# Substitutions in a minibinder against fungal Altered inheritance rate of mitochondria protein 29

The starting design is a 67-residue minibinder modelled with two helices lying against its target, fungal Altered inheritance rate of mitochondria protein 29.

Target sequence: MADQEHLTNLSKPTSDATLTVRCIKNFEYRTCKNLVLQHVNLETATVADLKKLVLEAIHSQTGWKPYLKVKFDTLKVYTVAHGHKTMNLIINVEDDDKLILTDDEAILKWQGLENETELSFFNLKDYLEFKKHPDVMKW

Starting design: SDELEDEVELALDELAEEKPAINEARRVAQIFFFWLQEKRQSGEISEREYQEKLQQLLAFIKALANQ

Modelled complex:
């Protein structure tokens, strides 16, 4: 067997995974904050459960007051925008049909989530408005 | 502390909504906020210095909101 020490932390089981959730406050000003969730059982937790965990953390942890006004409703699996290395896009606007988690009842593992998966969490209406004019900076 | 950082961020958000005409001054304030965070993280300024500068920054943002 290959030396498991190096692989153990990177290959945590899907029943005890770590997720990073990029909570987007404002697309136009490009403000967001990352939340790390540990010990998530991807085999039993649903999309709705994940949203609930993130919202509970935002409302209970210090440093999230600016985010309390945001009506977070949509999770999208995070990917680096292809061909946008010189632009600092807050979110990859491609592949919504594959990467947005539209079924709140779906089990996370079967949505393709793994240990160390990163997701964006945001307001869908704000996202769709941002997509119309992604080059506009109000920074 | 996290509380003062939240106040600065909320004040910048409010300034953007209420006074879009002074967006350049708001952008300067935002850049300074990021710069302070970087300096605290690197250890180039102490936590006491960081909190003092955040208080000064907040006062500046509130002054912009009143002009």
């Amino acid at each position: 067997m290959a030396d498991q020490e190096h692989l153990t932390n990177l290959s945590k089981p899907t029943s005890d995974a770590t997720l990073t959730v990029r909570c987007i406050k404002n697309f136009e000003y490009r403000t967001c904050k990352n939340l790390v969730l540990q010990h998530v059982n991807l085999e039993t937790a649903t999309v709705a459960d994940l949203k609930k965990l993130v919202l509970e953390a935002i409302h209970s942890q210090t440093g999230w007051k600016p985010y309390l006004k945001v009506k977070f409703d949509t999770l999208k699996v995070y990917t680096v925008a292809h061909g946008h290395k010189t632009m600092n896009l807050i979110i990859n606007v491609e592949d919504d049909d594959k990467l947005i988690l539209t079924d709140d009842e779906a089990i996370l593992k079967w949505q393709g989530l793994e240990n160390e998966t990163e997701l964006s969490f945001f307001n869908l209406k704000d996202y769709l408005e941002f997509k119309k004019h992604p080059d506009v900076m109000k920074w | 502390s996290d509380e003062l950082e939240d106040e600065v961020e909320l004040a910048l958000d409010e300034l953007a909504e209420e006074k879009p005409a002074i967006n350049e001054a708001r952008r300067v304030a935002q850049i300074f906020f990021f710069w302070l965070q970087e300096k605290r993280q690197s250890g180039e300024i102490s936590e006491r210095e960081y909190q003092e500068k955040l208080q000064q920054l907040l006062a500046f943002i509130k002054a912009l909101a009143n002009q």

On binder helix 1, Glu9 and Asp13 form salt bridges with target Lys25, while Asp2, Asp6 and Leu10 follow the target's Thr62 to Pro66 stretch. On helix 2, Arg26 meets target Tyr29, and Arg27 and Ile31 rest against target Trp139.

All structures and binding changes here are computed, and none has been checked by measurement. Each candidate carries binder substitutions made on the parent sequence, meaning the best design so far.

## Gln30His, Ile31Lys and Glu38Gln

For Gln30His, Ile31Lys and Glu38Gln together, the predicted binding verdict is unfavorable. Of these helix 2 residues, only Ile31 has a steady contact in the parent, with target Trp139. The candidate cannot be placed reliably, and no single substitution can be blamed.

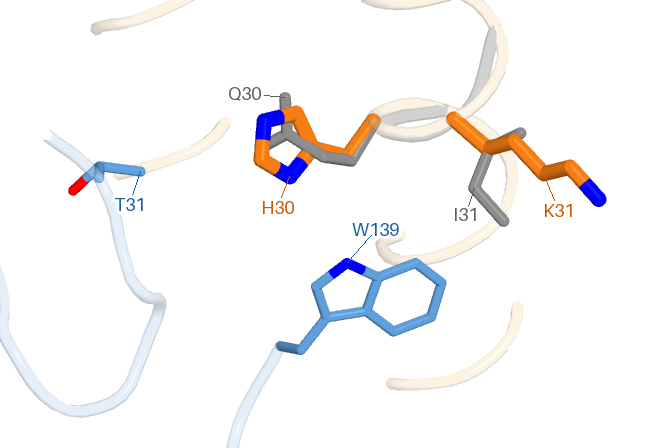
Gln30His and Ile31Lys overlaid on the parent's pose near target Thr31 and Trp139, with old side chains gray, new ones orange and target residues blue. Here and below, any dashes link polar atoms that lie close in one sampled model; the description keeps to bonds found in a majority of the models.

## Phe32Arg

The predicted affinity of the Phe32Arg variant comes out behind the parent's. Phe32, on helix 2, has no steady target contact, so contacts do not explain the loss or the uncertain pose. A charge here may disturb the binder's own packing.

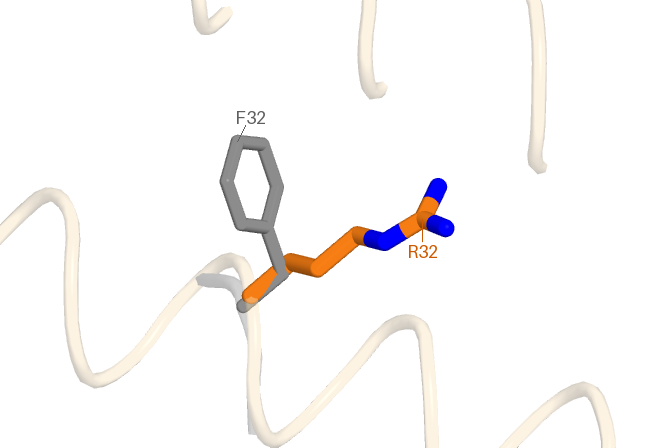
Phe32Arg overlaid on the parent's pose, with no target residue close enough to draw.

## Asp6Glu, Val8Ala and Ile31Lys

With Asp6Glu, Val8Ala and Ile31Lys, the binder is predicted to rank below the parent sequence. In the parent, Asp6 touches target Gly63, Lys65 and Pro66, Ile31 touches target Trp139, and Val8 has no lasting partner. The new pose is too uncertain to separate their effects.

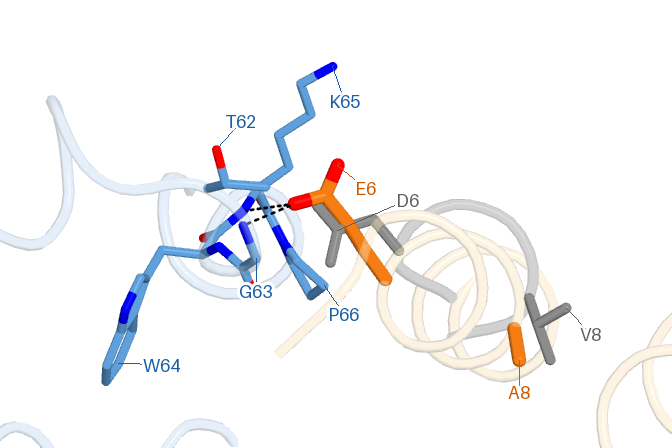
Asp6Glu and Val8Ala with target residues Thr62 through Pro66.

## Asp6Glu

For Asp6Glu alone, the computed verdict is unfavorable. Glutamate keeps the charge but adds a methylene where helix 1 meets target Gly63, Lys65 and Pro66. No dependable pose emerges to show why that hurts in this parent.

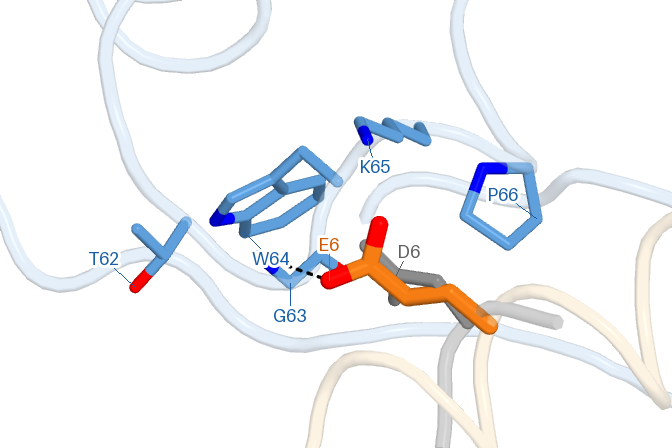
Asp6Glu beside target Thr62, Gly63, Trp64, Lys65 and Pro66.

## Asp6Gln, Leu10Trp and Arg27Phe

The modelled affinity of the Asp6Gln, Leu10Trp and Arg27Phe variant falls behind the parent's. It removes an acid near target Lys65, adds bulk at target Pro66 and offers a ring to target Trp139. Its placement is unresolved, as is each substitution's share of the loss.

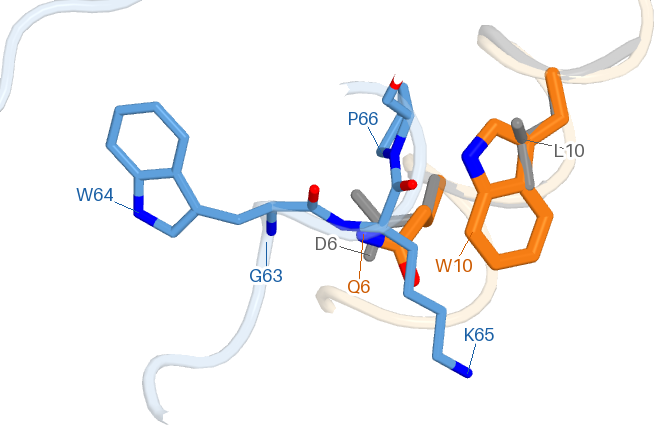
Asp6Gln and Leu10Trp overlaid on the parent's pose beside target Gly63 through Pro66.

## Glu9Asp, Arg27Phe and Gln30His

With Glu9Asp, Arg27Phe and Gln30His, the binder is expected to rank above the parent sequence. The shorter Asp9 keeps the salt bridge to target Lys25 and the contact with target Pro66. Phe27 reaches target Tyr29 as well as Trp139, and His30 lies against that tyrosine, where glutamine had no steady contact.

Elsewhere, binder Phe34 gains contact with target Arg30. Binder Asp2 loses its hydrogen bond to target Thr62, and binder Asp6 and Ala16 part from target Lys65 and Tyr29, respectively. Better aromatic packing plausibly outweighs these losses, though no substitution is isolated. All three carry forward.

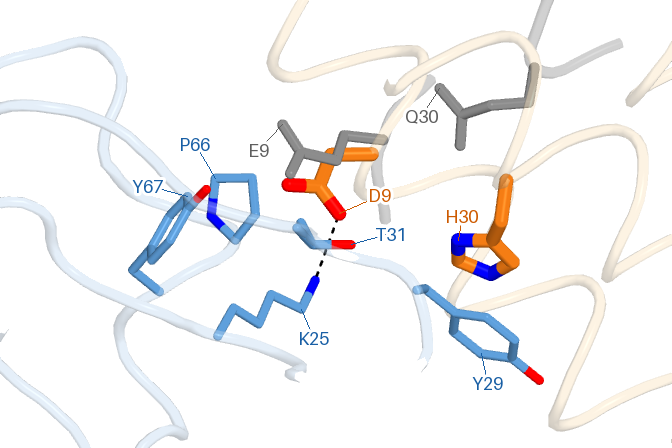
Glu9Asp and Gln30His with target Lys25, Tyr29, Thr31, Pro66 and Tyr67.

## Asp2Arg

For Asp2Arg, the predicted verdict is strongly unfavorable. Asp2, at the start of helix 1, only grazes target Lys33, Thr62 and Gly63, yet the candidate has no reliable pose. Repulsion between the arginine and that lysine is one possible cause.

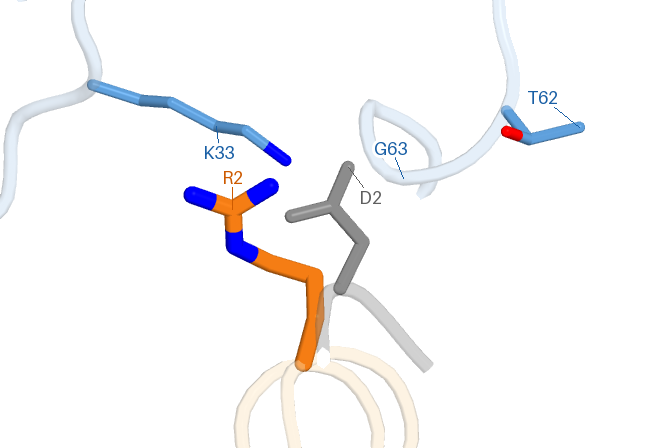
Asp2Arg near target Lys33, Thr62 and Gly63.

## Phe27Glu

The computed affinity of the Phe27Glu variant comes out far behind the parent's. A carboxylate replaces the ring lying against target Tyr29 and Trp139, and the pose becomes uncertain. This aromatic patch probably offers little to repay stripping water from an acid.

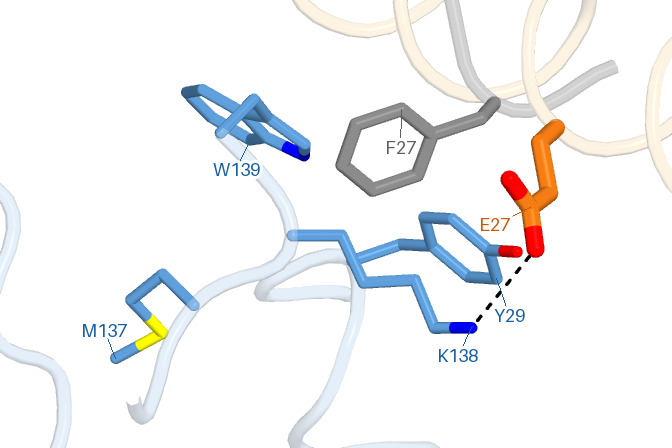
Phe27Glu with target Tyr29, Met137, Lys138 and Trp139.

## Glu5Lys, Leu10Arg and Asp13His

With Glu5Lys, Leu10Arg and Asp13His, the binder is predicted to rank far below the parent sequence. In the parent, Glu5 has no steady contact, Leu10 leans on target Lys65 and Pro66, and Asp13 pairs with target Lys25. The candidate finds no clear placement, perhaps because a more positive helix 1 suits these lysines poorly.

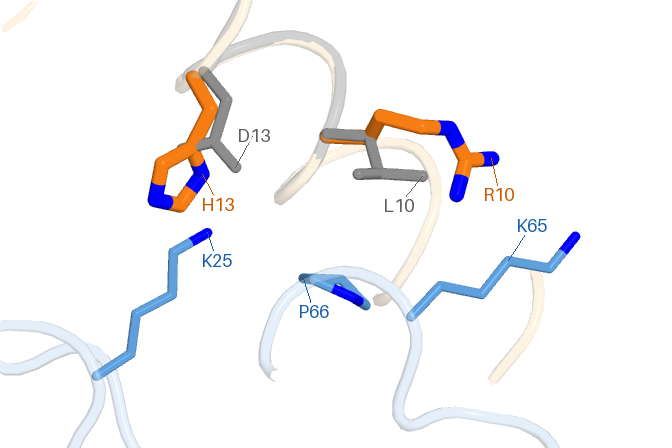
Leu10Arg and Asp13His overlaid on the parent's pose near target Lys25, Lys65 and Pro66.

## Asp13Glu

For Asp13Glu, the modelled verdict is strongly unfavorable. Asp13 forms a salt bridge with target Lys25, and although glutamate keeps the charge, it yields no trustworthy pose. Side-chain length therefore seems to matter here.

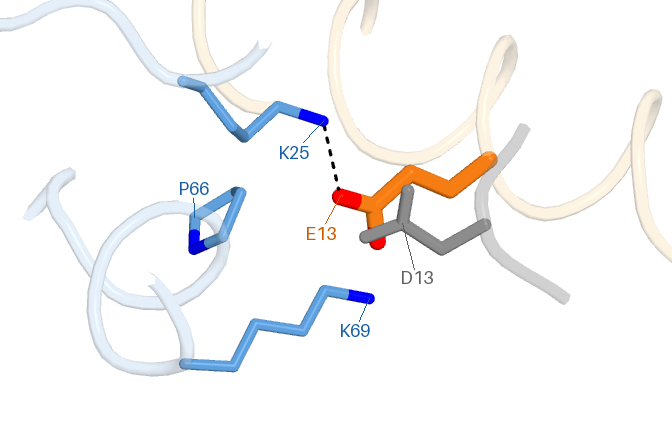
Asp13Glu with target Lys25, Pro66 and Lys69.

## Ile31Lys

The predicted affinity of the Ile31Lys variant comes out ahead of the parent's. Lys31 rests against target Trp139, as isoleucine did, so the contacts do not explain the gain. Lysine can lay its methylenes along an indole and bring its charge near the ring, which may help. The substitution carries forward, despite appearing in two losing combinations on the starting design.

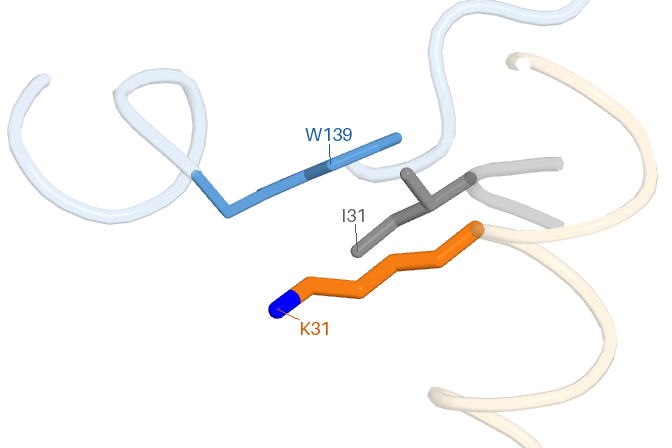
Ile31Lys beside target Trp139.

## Phe34Glu

With Phe34Glu, the binder is expected to rank far below the parent sequence. Phe34, on helix 2, sits against target Arg30 and Trp139. Glutamate could in principle pair with the arginine, but no settled pose appears, suggesting that the ring's broad surface matters more.

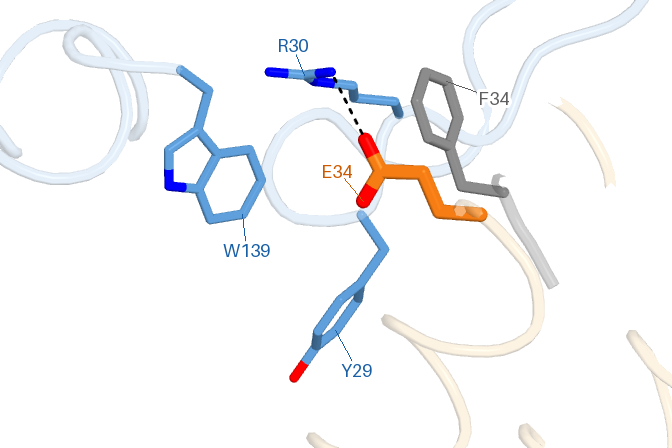
Phe34Glu with target Tyr29, Arg30 and Trp139.

## Asp2Val, Asp6Leu and Asp9Tyr

For Asp2Val, Asp6Leu and Asp9Tyr together, the computed verdict is strongly unfavorable. In the parent, Asp2 brushes target Lys33, Asp6 meets target Gly63 and Pro66, and Asp9 pairs with target Lys25. The candidate cannot be positioned with confidence. Lost negative charge is a likely cause, though added bulk may contribute.

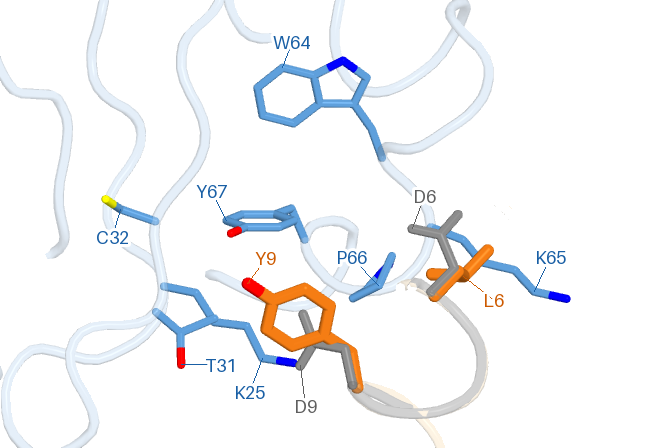
Asp9Tyr and Asp6Leu overlaid on the parent's pose near target Lys25, Thr31, Cys32 and Trp64 through Tyr67.

## His30Gly

The modelled affinity of the His30Gly variant falls far behind the parent's. Glycine removes the ring that touches target Tyr29, leaving the pose in doubt. Its flexibility may also destabilize helix 2.

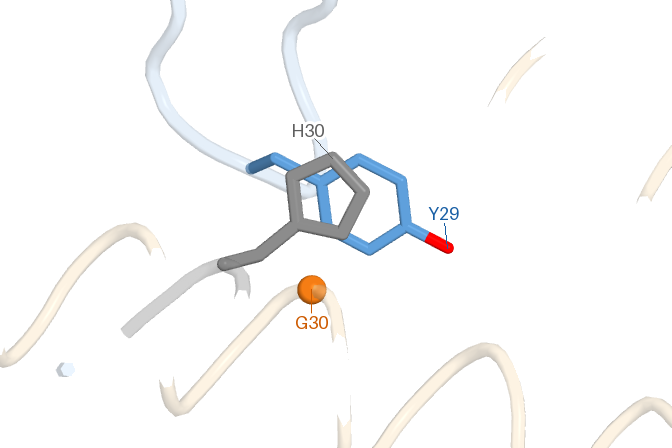
His30Gly beside target Tyr29.

## Phe34Leu

With Phe34Leu, the binder is predicted to rank far below the parent sequence. Leu34 still touches target Arg30 and Trp139. Binder Asp13 even gains a salt bridge to target Lys69, and binder Arg26 a hydrogen bond to target Tyr29, so the contacts do not account for the drop. Taken with Phe34Glu, it suggests that this site prefers a flat aromatic ring.

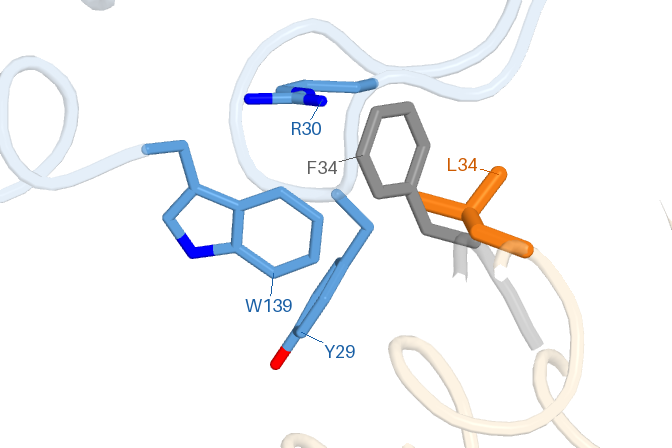
Phe34Leu with target Tyr29, Arg30 and Trp139.

## Leu10His

For Leu10His, the predicted verdict is strongly unfavorable. Leu10 nestles against target Lys65 and Pro66, whereas histidine gives no dependable placement. A polar ring may be a poor match for the nonpolar surface of the proline and the lysine's carbon chain.

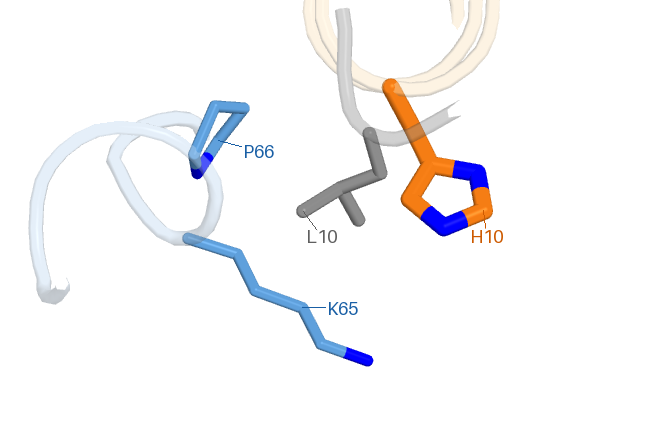
Leu10His beside target Lys65 and Pro66.

## Asp6Glu on the current parent

The computed affinity of the Asp6Glu variant comes out far ahead of the parent's. Glu6 keeps the contacts with target Gly63 and Pro66, reaches target Lys65 and hydrogen-bonds to its backbone. Binder Asp2 also gains a salt bridge with target Lys33, and the substitution is kept.

The same change ranks worse on the starting design, where Asp6 already touches target Lys65. The intervening substitutions may have shifted helix 1 enough to make the extra reach useful.

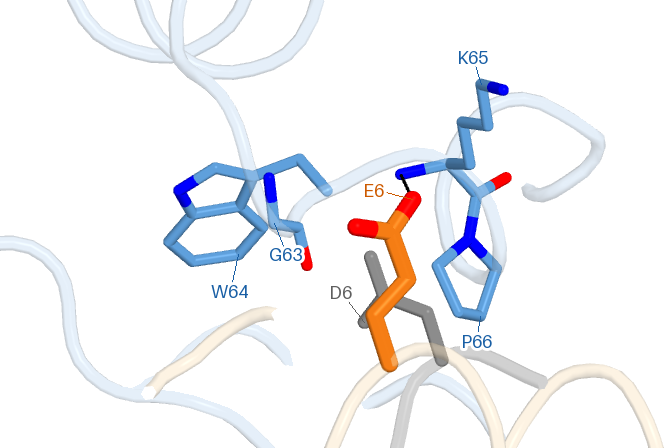
Asp6Glu with target Gly63, Trp64, Lys65 and Pro66.

## The resulting design and what the predictions favor

The best design combines Asp6Glu, Glu9Asp, Arg27Phe, Gln30His and Ile31Lys. It is predicted to bind far better than the starting design, and its interface is modelled with confidence.

Final sequence: SDELEEEVDLALDELAEEKPAINEARFVAHKFFFWLQEKRQSGEISEREYQEKLQQLLAFIKALANQ

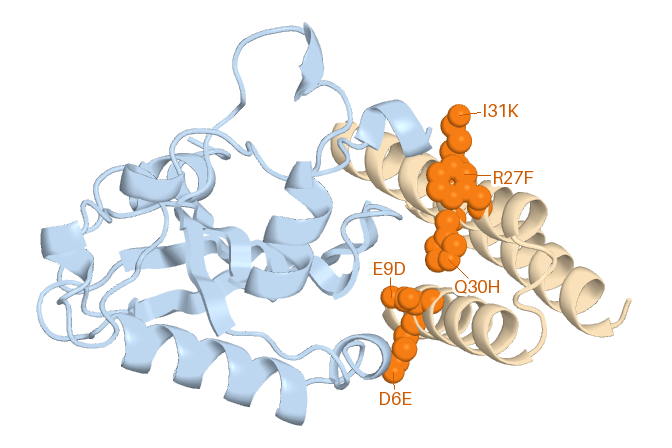
The whole final complex, with the target pale blue, the binder pale orange and side chains that differ from the start as orange spheres.

On binder helix 1, the predictions favor acids facing the target's lysines: Asp2 at target Lys33, Asp9 and Asp13 at target Lys25, and Glu6 at the backbone of target Lys65. Among them, nonpolar Leu10 covers target Pro66. Length matters alongside charge, since position 13 prefers aspartate and position 6 prefers glutamate only in the later parent.

On binder helix 2, they favor rings at positions 27, 30 and 34 (phenylalanine, histidine and phenylalanine) against the patch formed by target Tyr29, Arg30 and Trp139, with binder Lys31 alongside the tryptophan.

They argue against removing or reversing helix 1's negative charges, making position 10 polar, putting acids at 27 or 34, giving up the rings at 30 or 34, and placing arginine at 32. They also favor retrying a rejected substitution once the surrounding interface has changed.